Nanobody design against an ACT domain-containing protein

The surface covered by the nanobody consisted of part of a helix, the loop after it and the following strand of an ACT domain-containing protein from a Micrarchaeota archaeon. All structures and effects on binding described here came from a structure prediction model, and none was measured in the laboratory.

Target sequence: MDKVRKEKELVVVSENKVGVLHEISYRLSKAGINIDSIFAYVSDWEAVFRLVTTDHDTARRELIKIPYIKSIDSKEIVVIRMEDKPGSLANLMERLRRLNVDIETTYIIYRDGKYTDVALQPSEISADALLNLLKNNLK

Starting nanobody: EVQLVESGGGLVQTGDSLRLSCAASGSNIDKDPVAWFRQAPGKQRELVARVDGDGDISYADFAKVRFTISRDTAKQTVYLQMSSLRPEDTAVYYCAVMGDEYTYWGQGTQVTVSS

Each variant was made from the working design, the best so far, and compared with it. Mutations are always in the nanobody, and numbering is sequential along each chain.

Asp54Asn/Asp56Asn neutralized two CDR2 residues that formed salt bridges with target Lys65. The predicted effect was strongly negative, and no reliable pose emerged. Asparagine keeps the shape of aspartate without its charge, so the acidity of this loop probably mattered.

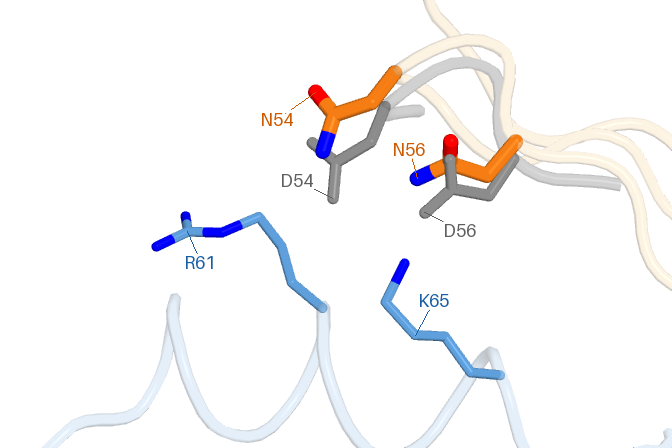
Asp54Asn/Asp56Asn on the earlier pose near target Arg61 and Lys65, with old side chains gray, new ones orange and target residues blue. In every panel, a dashed line is a polar contact in that particular model; only those that persist from model to model count as bonds in the text.

Asp54Asn/Tyr102Lys removed one of those bridges and replaced a CDR3 tyrosine that grazed target Asp73 and Lys75. This had a negative predicted effect. Asn54 found no stable partner, Lys102 only brushed Asp73, and nanobody Asp52 and Asp56 also lost Lys65. The three aspartates may hold that lysine as a group, though the added positive charge could share the blame.

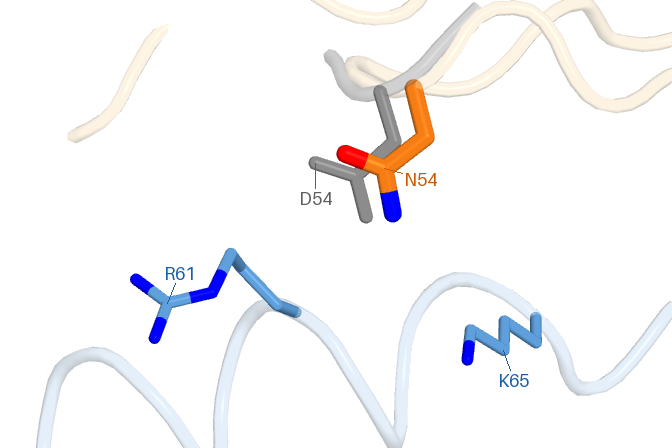
Asp54Asn near target Arg61 and Lys65.

Arg50Ala/Asp100Met changed two charged residues. Arg50 in CDR2 packed on target Ile64 and hydrogen-bonded to the backbone of Ile64, Ile66 and Ile69, while Asp100 in CDR3 had a salt bridge with target Arg60 and a backbone bond with Ser74. The predicted effect was large and negative, leaving the pose uncertain. Arginine can donate hydrogen bonds to several carbonyls at once, and alanine's inability to do so was a likely cause.

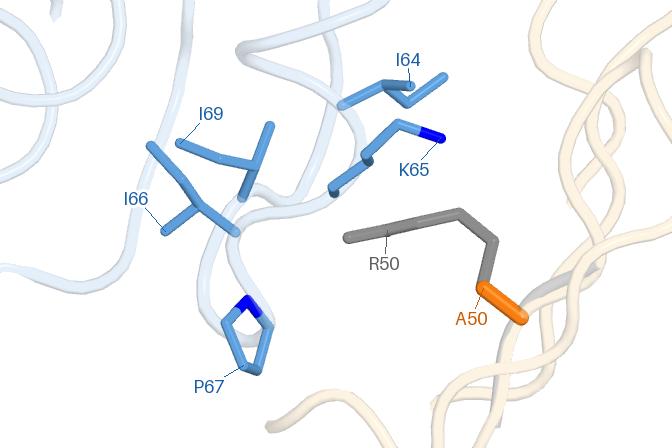
Arg50Ala on the earlier pose, beside target Ile64, Ile66 and Ile69.

In Pro33Ala/Ser58Thr, the CDR1 proline had rested on target Ile64 and the CDR2 serine had only skimmed Lys65. The predicted effect was positive, and this became the working design. Ala33 still touched Ile64, while Thr58 bonded to the Lys65 backbone and packed on target Pro67. Threonine's extra methyl group may have helped, but neither mutation was tried alone.

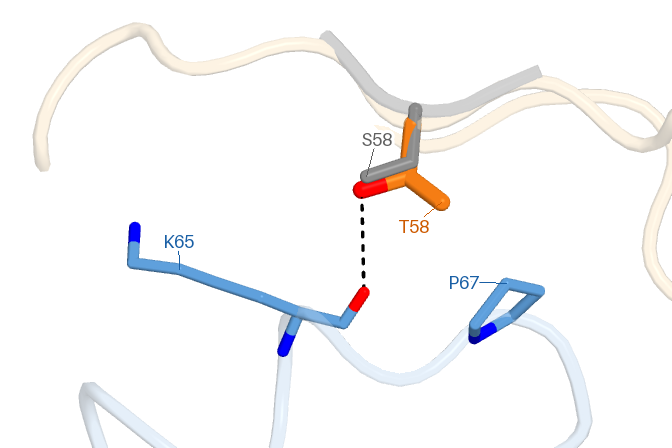
Ser58Thr beside target Lys65 and Pro67.

Arg50Glu/Asp100Thr reversed the charge facing the target's Ile64, Ile66 and Ile69 backbone and removed the acid paired with Arg60. A strongly negative effect was predicted, with no dependable pose. Glutamate would be expected to repel the carbonyl oxygens that arginine had bound.

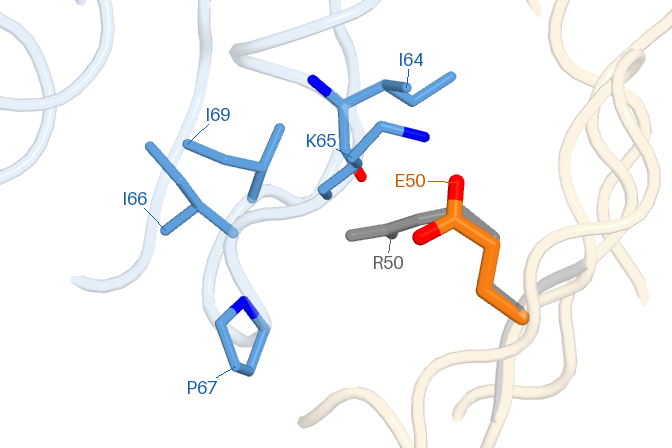
Arg50Glu on the earlier pose, near target Ile64, Ile66 and Ile69.

Met98Glu/Gly99Gln altered two CDR3 residues whose backbones bonded to target Arg60; the methionine also lay against Ile64 and Ser71. The predicted effect was sharply negative, and the model could not place the nanobody with confidence. A charge against hydrophobic Ile64 is probably costly, as may be the loss of glycine's flexibility.

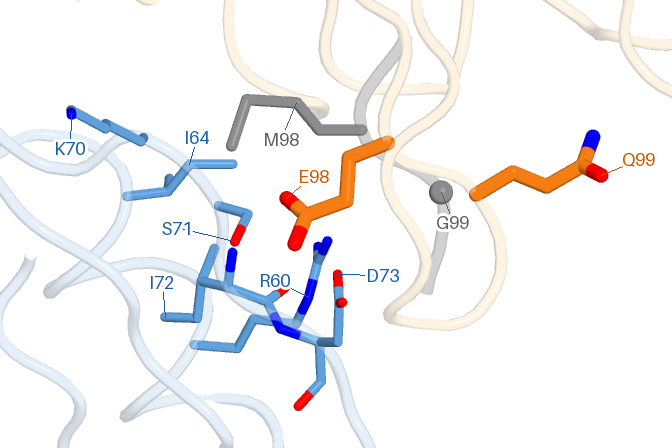
Met98Glu/Gly99Gln on the earlier pose, near target Arg60, Ile64 and Ser71.

Asp54Met/Asp100Gln took away the acids paired with target Lys65 and Arg60, respectively. For this pair the predicted effect was negative. Gln100 packed on Arg60 and kept a backbone bond with Ser74, but Met54 made no lasting contact, and nanobody Asp52, Asp56 and Thr58 all lost their bonds to Lys65. This again suggested that Asp54 supported its neighbors.

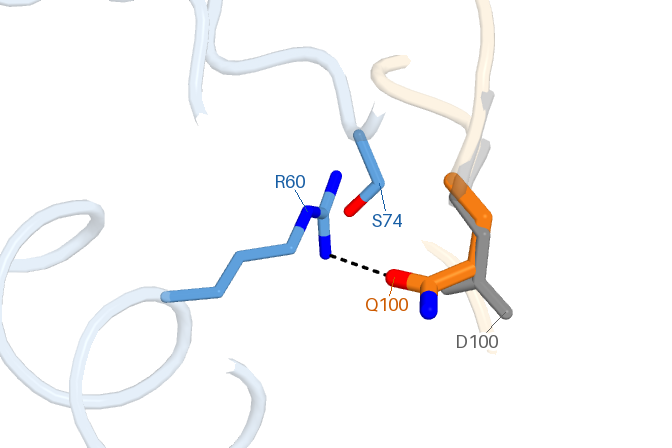
Asp100Gln beside target Arg60 and Ser74.

Gly99Asp added an acidic side chain where the backbone bonded to target Arg60. Its predicted effect was negative. Asp99 kept that bond but formed no salt bridge. CDR3 gained bonds elsewhere, while Met98 lost its contacts with target Arg60 and Ser71, and Thr58 its bond to Lys65. The loop apparently rearranged to accommodate the side chain.

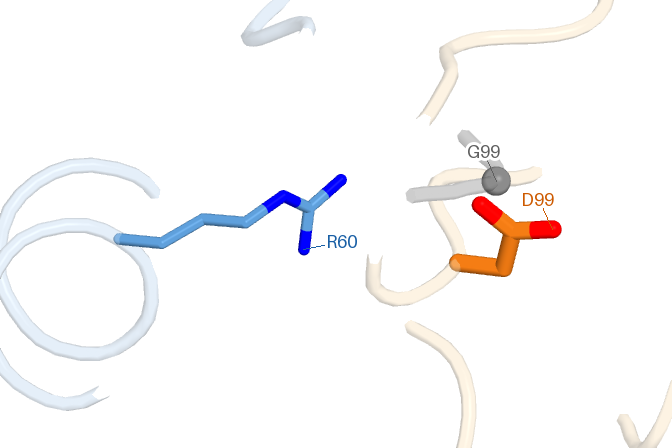
Gly99Asp beside target Arg60.

Asp54Lys/Glu101Gly put a positive charge in place of a partner of target Lys65 and trimmed a CDR3 glutamate whose backbone bonded to Lys75. The predicted effect proved strongly negative, with no trustworthy pose. Repulsion between the lysines was plausible, as was a loosened CDR3.

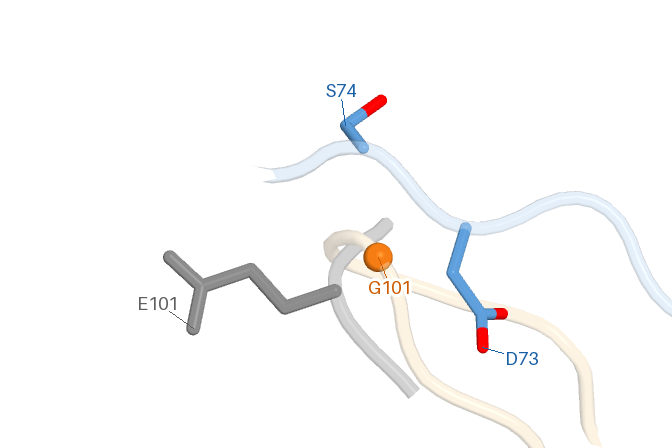
Glu101Gly on the earlier pose, near target Asp73 and Ser74.

Met98Tyr placed an aromatic ring where methionine touched target Arg60, Ile64 and Ser71. The model predicted a positive effect, and the mutation joined the working design. Tyr98 kept those contacts and also packed on target Lys70 and bonded to its backbone, while Glu101 and Thr103 gained bonds to the target strand. A ring covering Ile64 with a hydroxyl to reach the backbone seemed to outweigh the loss of Ala33's packing, Thr58's hydrogen bond and Asp100's salt bridge.

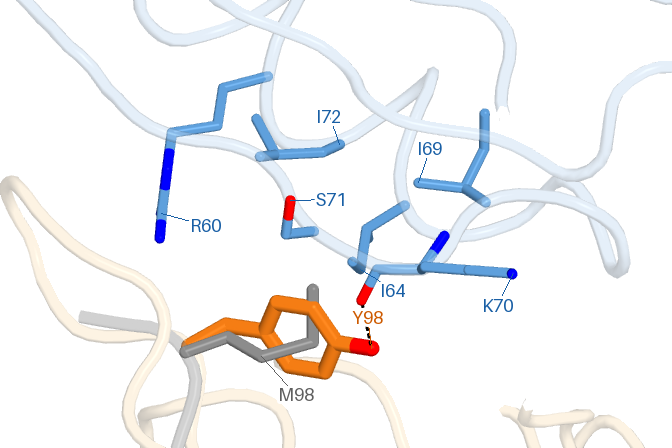
Met98Tyr among target Arg60, Ile64, Lys70 and Ser71.

Asp100Glu lengthened a residue whose backbone now bonded to target Ser74. The predicted effect was neutral, so aspartate stayed. Glu100 only grazed Arg60 and Ser74, suggesting that this side chain contributed little at this stage.

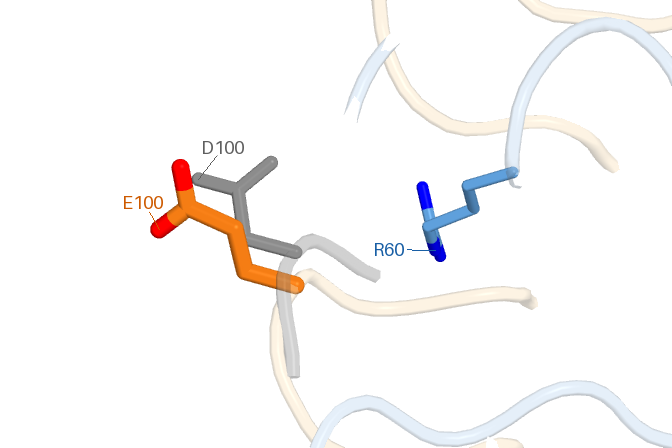
Asp100Glu near target Arg60.

Gly53Phe/Tyr102Asn replaced a CDR2 glycine with no consistent contact and a tyrosine that just brushed target Asp73. Together they had a positive predicted effect and were carried forward. Phe53 packed on target Arg61 and Ile64 and bonded to Arg61 through its backbone, Asn102 bonded to Lys75, and Asp54 gained a salt bridge with Arg61. Tyr98 gave up its contacts with Arg60 and Ser71. Covering more of the helix and adding a polar bond at the strand could both have contributed.

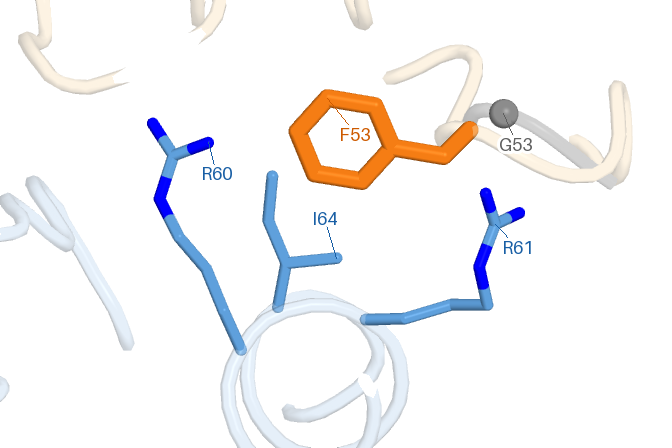
Gly53Phe beside target Arg60, Arg61 and Ile64.

Phe53Tyr/Thr103Ile added a hydroxyl to the ring on target Arg61 and Ile64 and removed one from a CDR3 threonine that packed on Ser71 and bonded to Ile72 and Asp73. Here the predicted effect was heavily negative, and the pose shifted. Tyr53 moved to Lys65, and Ile103 lay against Ile64, Ile69, Lys70 and Ser71 without hydrogen bonds. Threonine's polar contacts may have kept CDR3 aligned with the strand, although the tyrosine could also have been responsible.

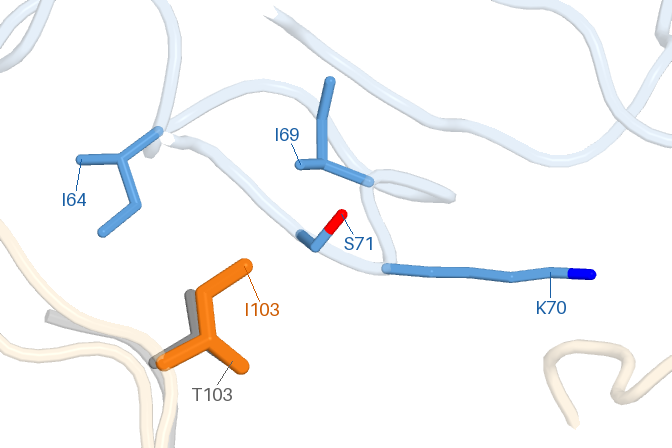
Thr103Ile near target Ile64, Ile69, Lys70 and Ser71, with the old nanobody laid onto the new pose.

Asp54Tyr/Thr103Lys replaced the acid bridging target Arg61 and Lys65 and the threonine bonded to Ile72 and Asp73. The predicted effect was strongly negative, and no convincing pose was found. Both short polar side chains had given way to bulky ones unlikely to make the same bonds.

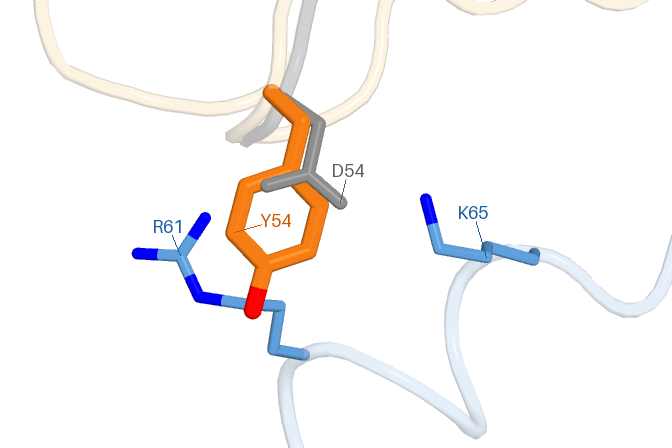
Asp54Tyr on the earlier pose, near target Arg61 and Lys65.

Arg50Phe/Asn102Arg exchanged the arginine bound to the target's Ile64, Ile66 and Ile69 backbone and the asparagine bonded to Lys75. A large negative effect was predicted. Phe50 merely packed on Lys65, Arg102 made only glancing contacts, and Asp52, Phe53 and Asp54 each lost a bond to the helix. Bulk apparently could not substitute for arginine's hydrogen bonds.

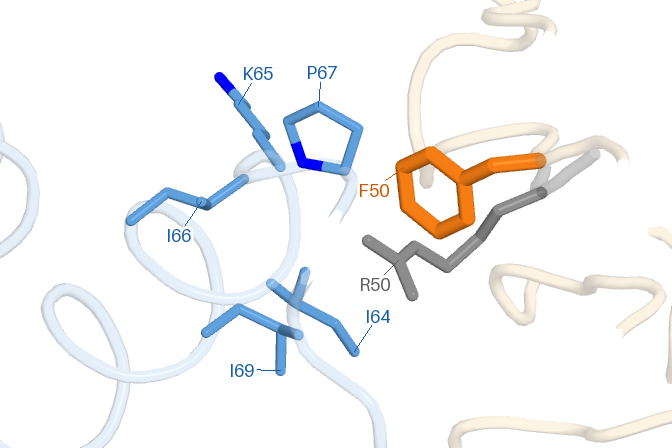
Arg50Phe near target Ile64, Lys65, Ile66 and Ile69.

Tyr98Asp/Gly99Pro removed the ring that packed on target Ile64 and Ile72 and bonded to Lys70, along with the glycine bonded to Arg60. The predicted effect was markedly negative, with the pose unresolved. Aspartate suits a hydrophobic patch poorly, and proline probably restricted the loop.

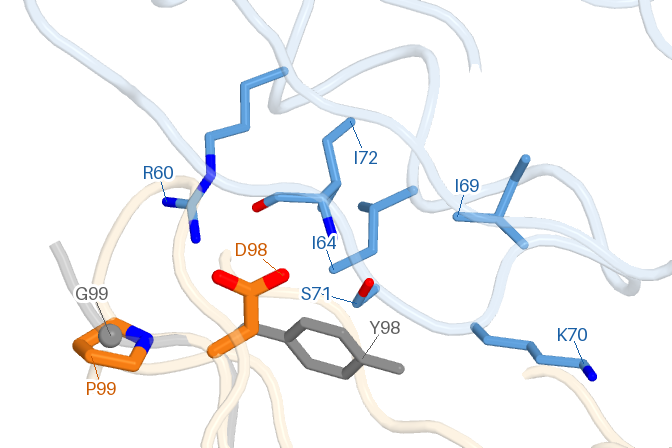
Tyr98Asp/Gly99Pro on the earlier pose, near target Arg60, Ile64, Lys70 and Ile72.

The best design carried Pro33Ala/Gly53Phe/Ser58Thr/Met98Tyr/Tyr102Asn. It was predicted to be far better than the start, with a confidently modelled interface.

Final nanobody: EVQLVESGGGLVQTGDSLRLSCAASGSNIDKDAVAWFRQAPGKQRELVARVDFDGDITYADFAKVRFTISRDTAKQTVYLQMSSLRPEDTAVYYCAVYGDENTYWGQGTQVTVSS

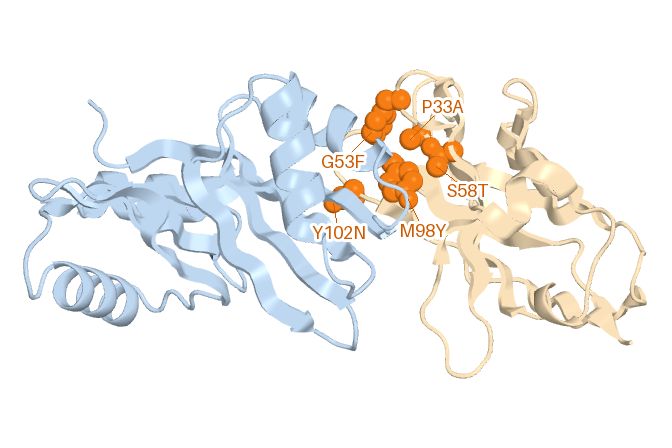
The final complex, with the target pale blue, the nanobody pale orange and side chains that differ from the start as orange spheres.

Overall, the predictions favored a nanobody that covered target Ile64 with aromatic rings, Tyr98 and Phe53, and surrounded them with polar contacts. They favored Arg50 against the backbone of the target loop, and aspartates at 52, 54 and 56 facing target Lys65, with Asp54 also reaching Arg61. In CDR3 they favored glycine at 99 and small hydrogen-bonding side chains, Asn102 and Thr103, along the target strand, while position 100 accepted either acid. Thr58 and framework Leu47 covered target Pro67, and framework Phe37 and Arg45 met Lys70.

The changes to avoid, on these predictions, were replacing Arg50 or Thr103, removing the charge at 54, putting an acid at 98 and replacing Gly99. Only mutations at 98, 99 and 100 were tried singly, so the other preferences, and the warning about an acid at 98, were inferred from pairs.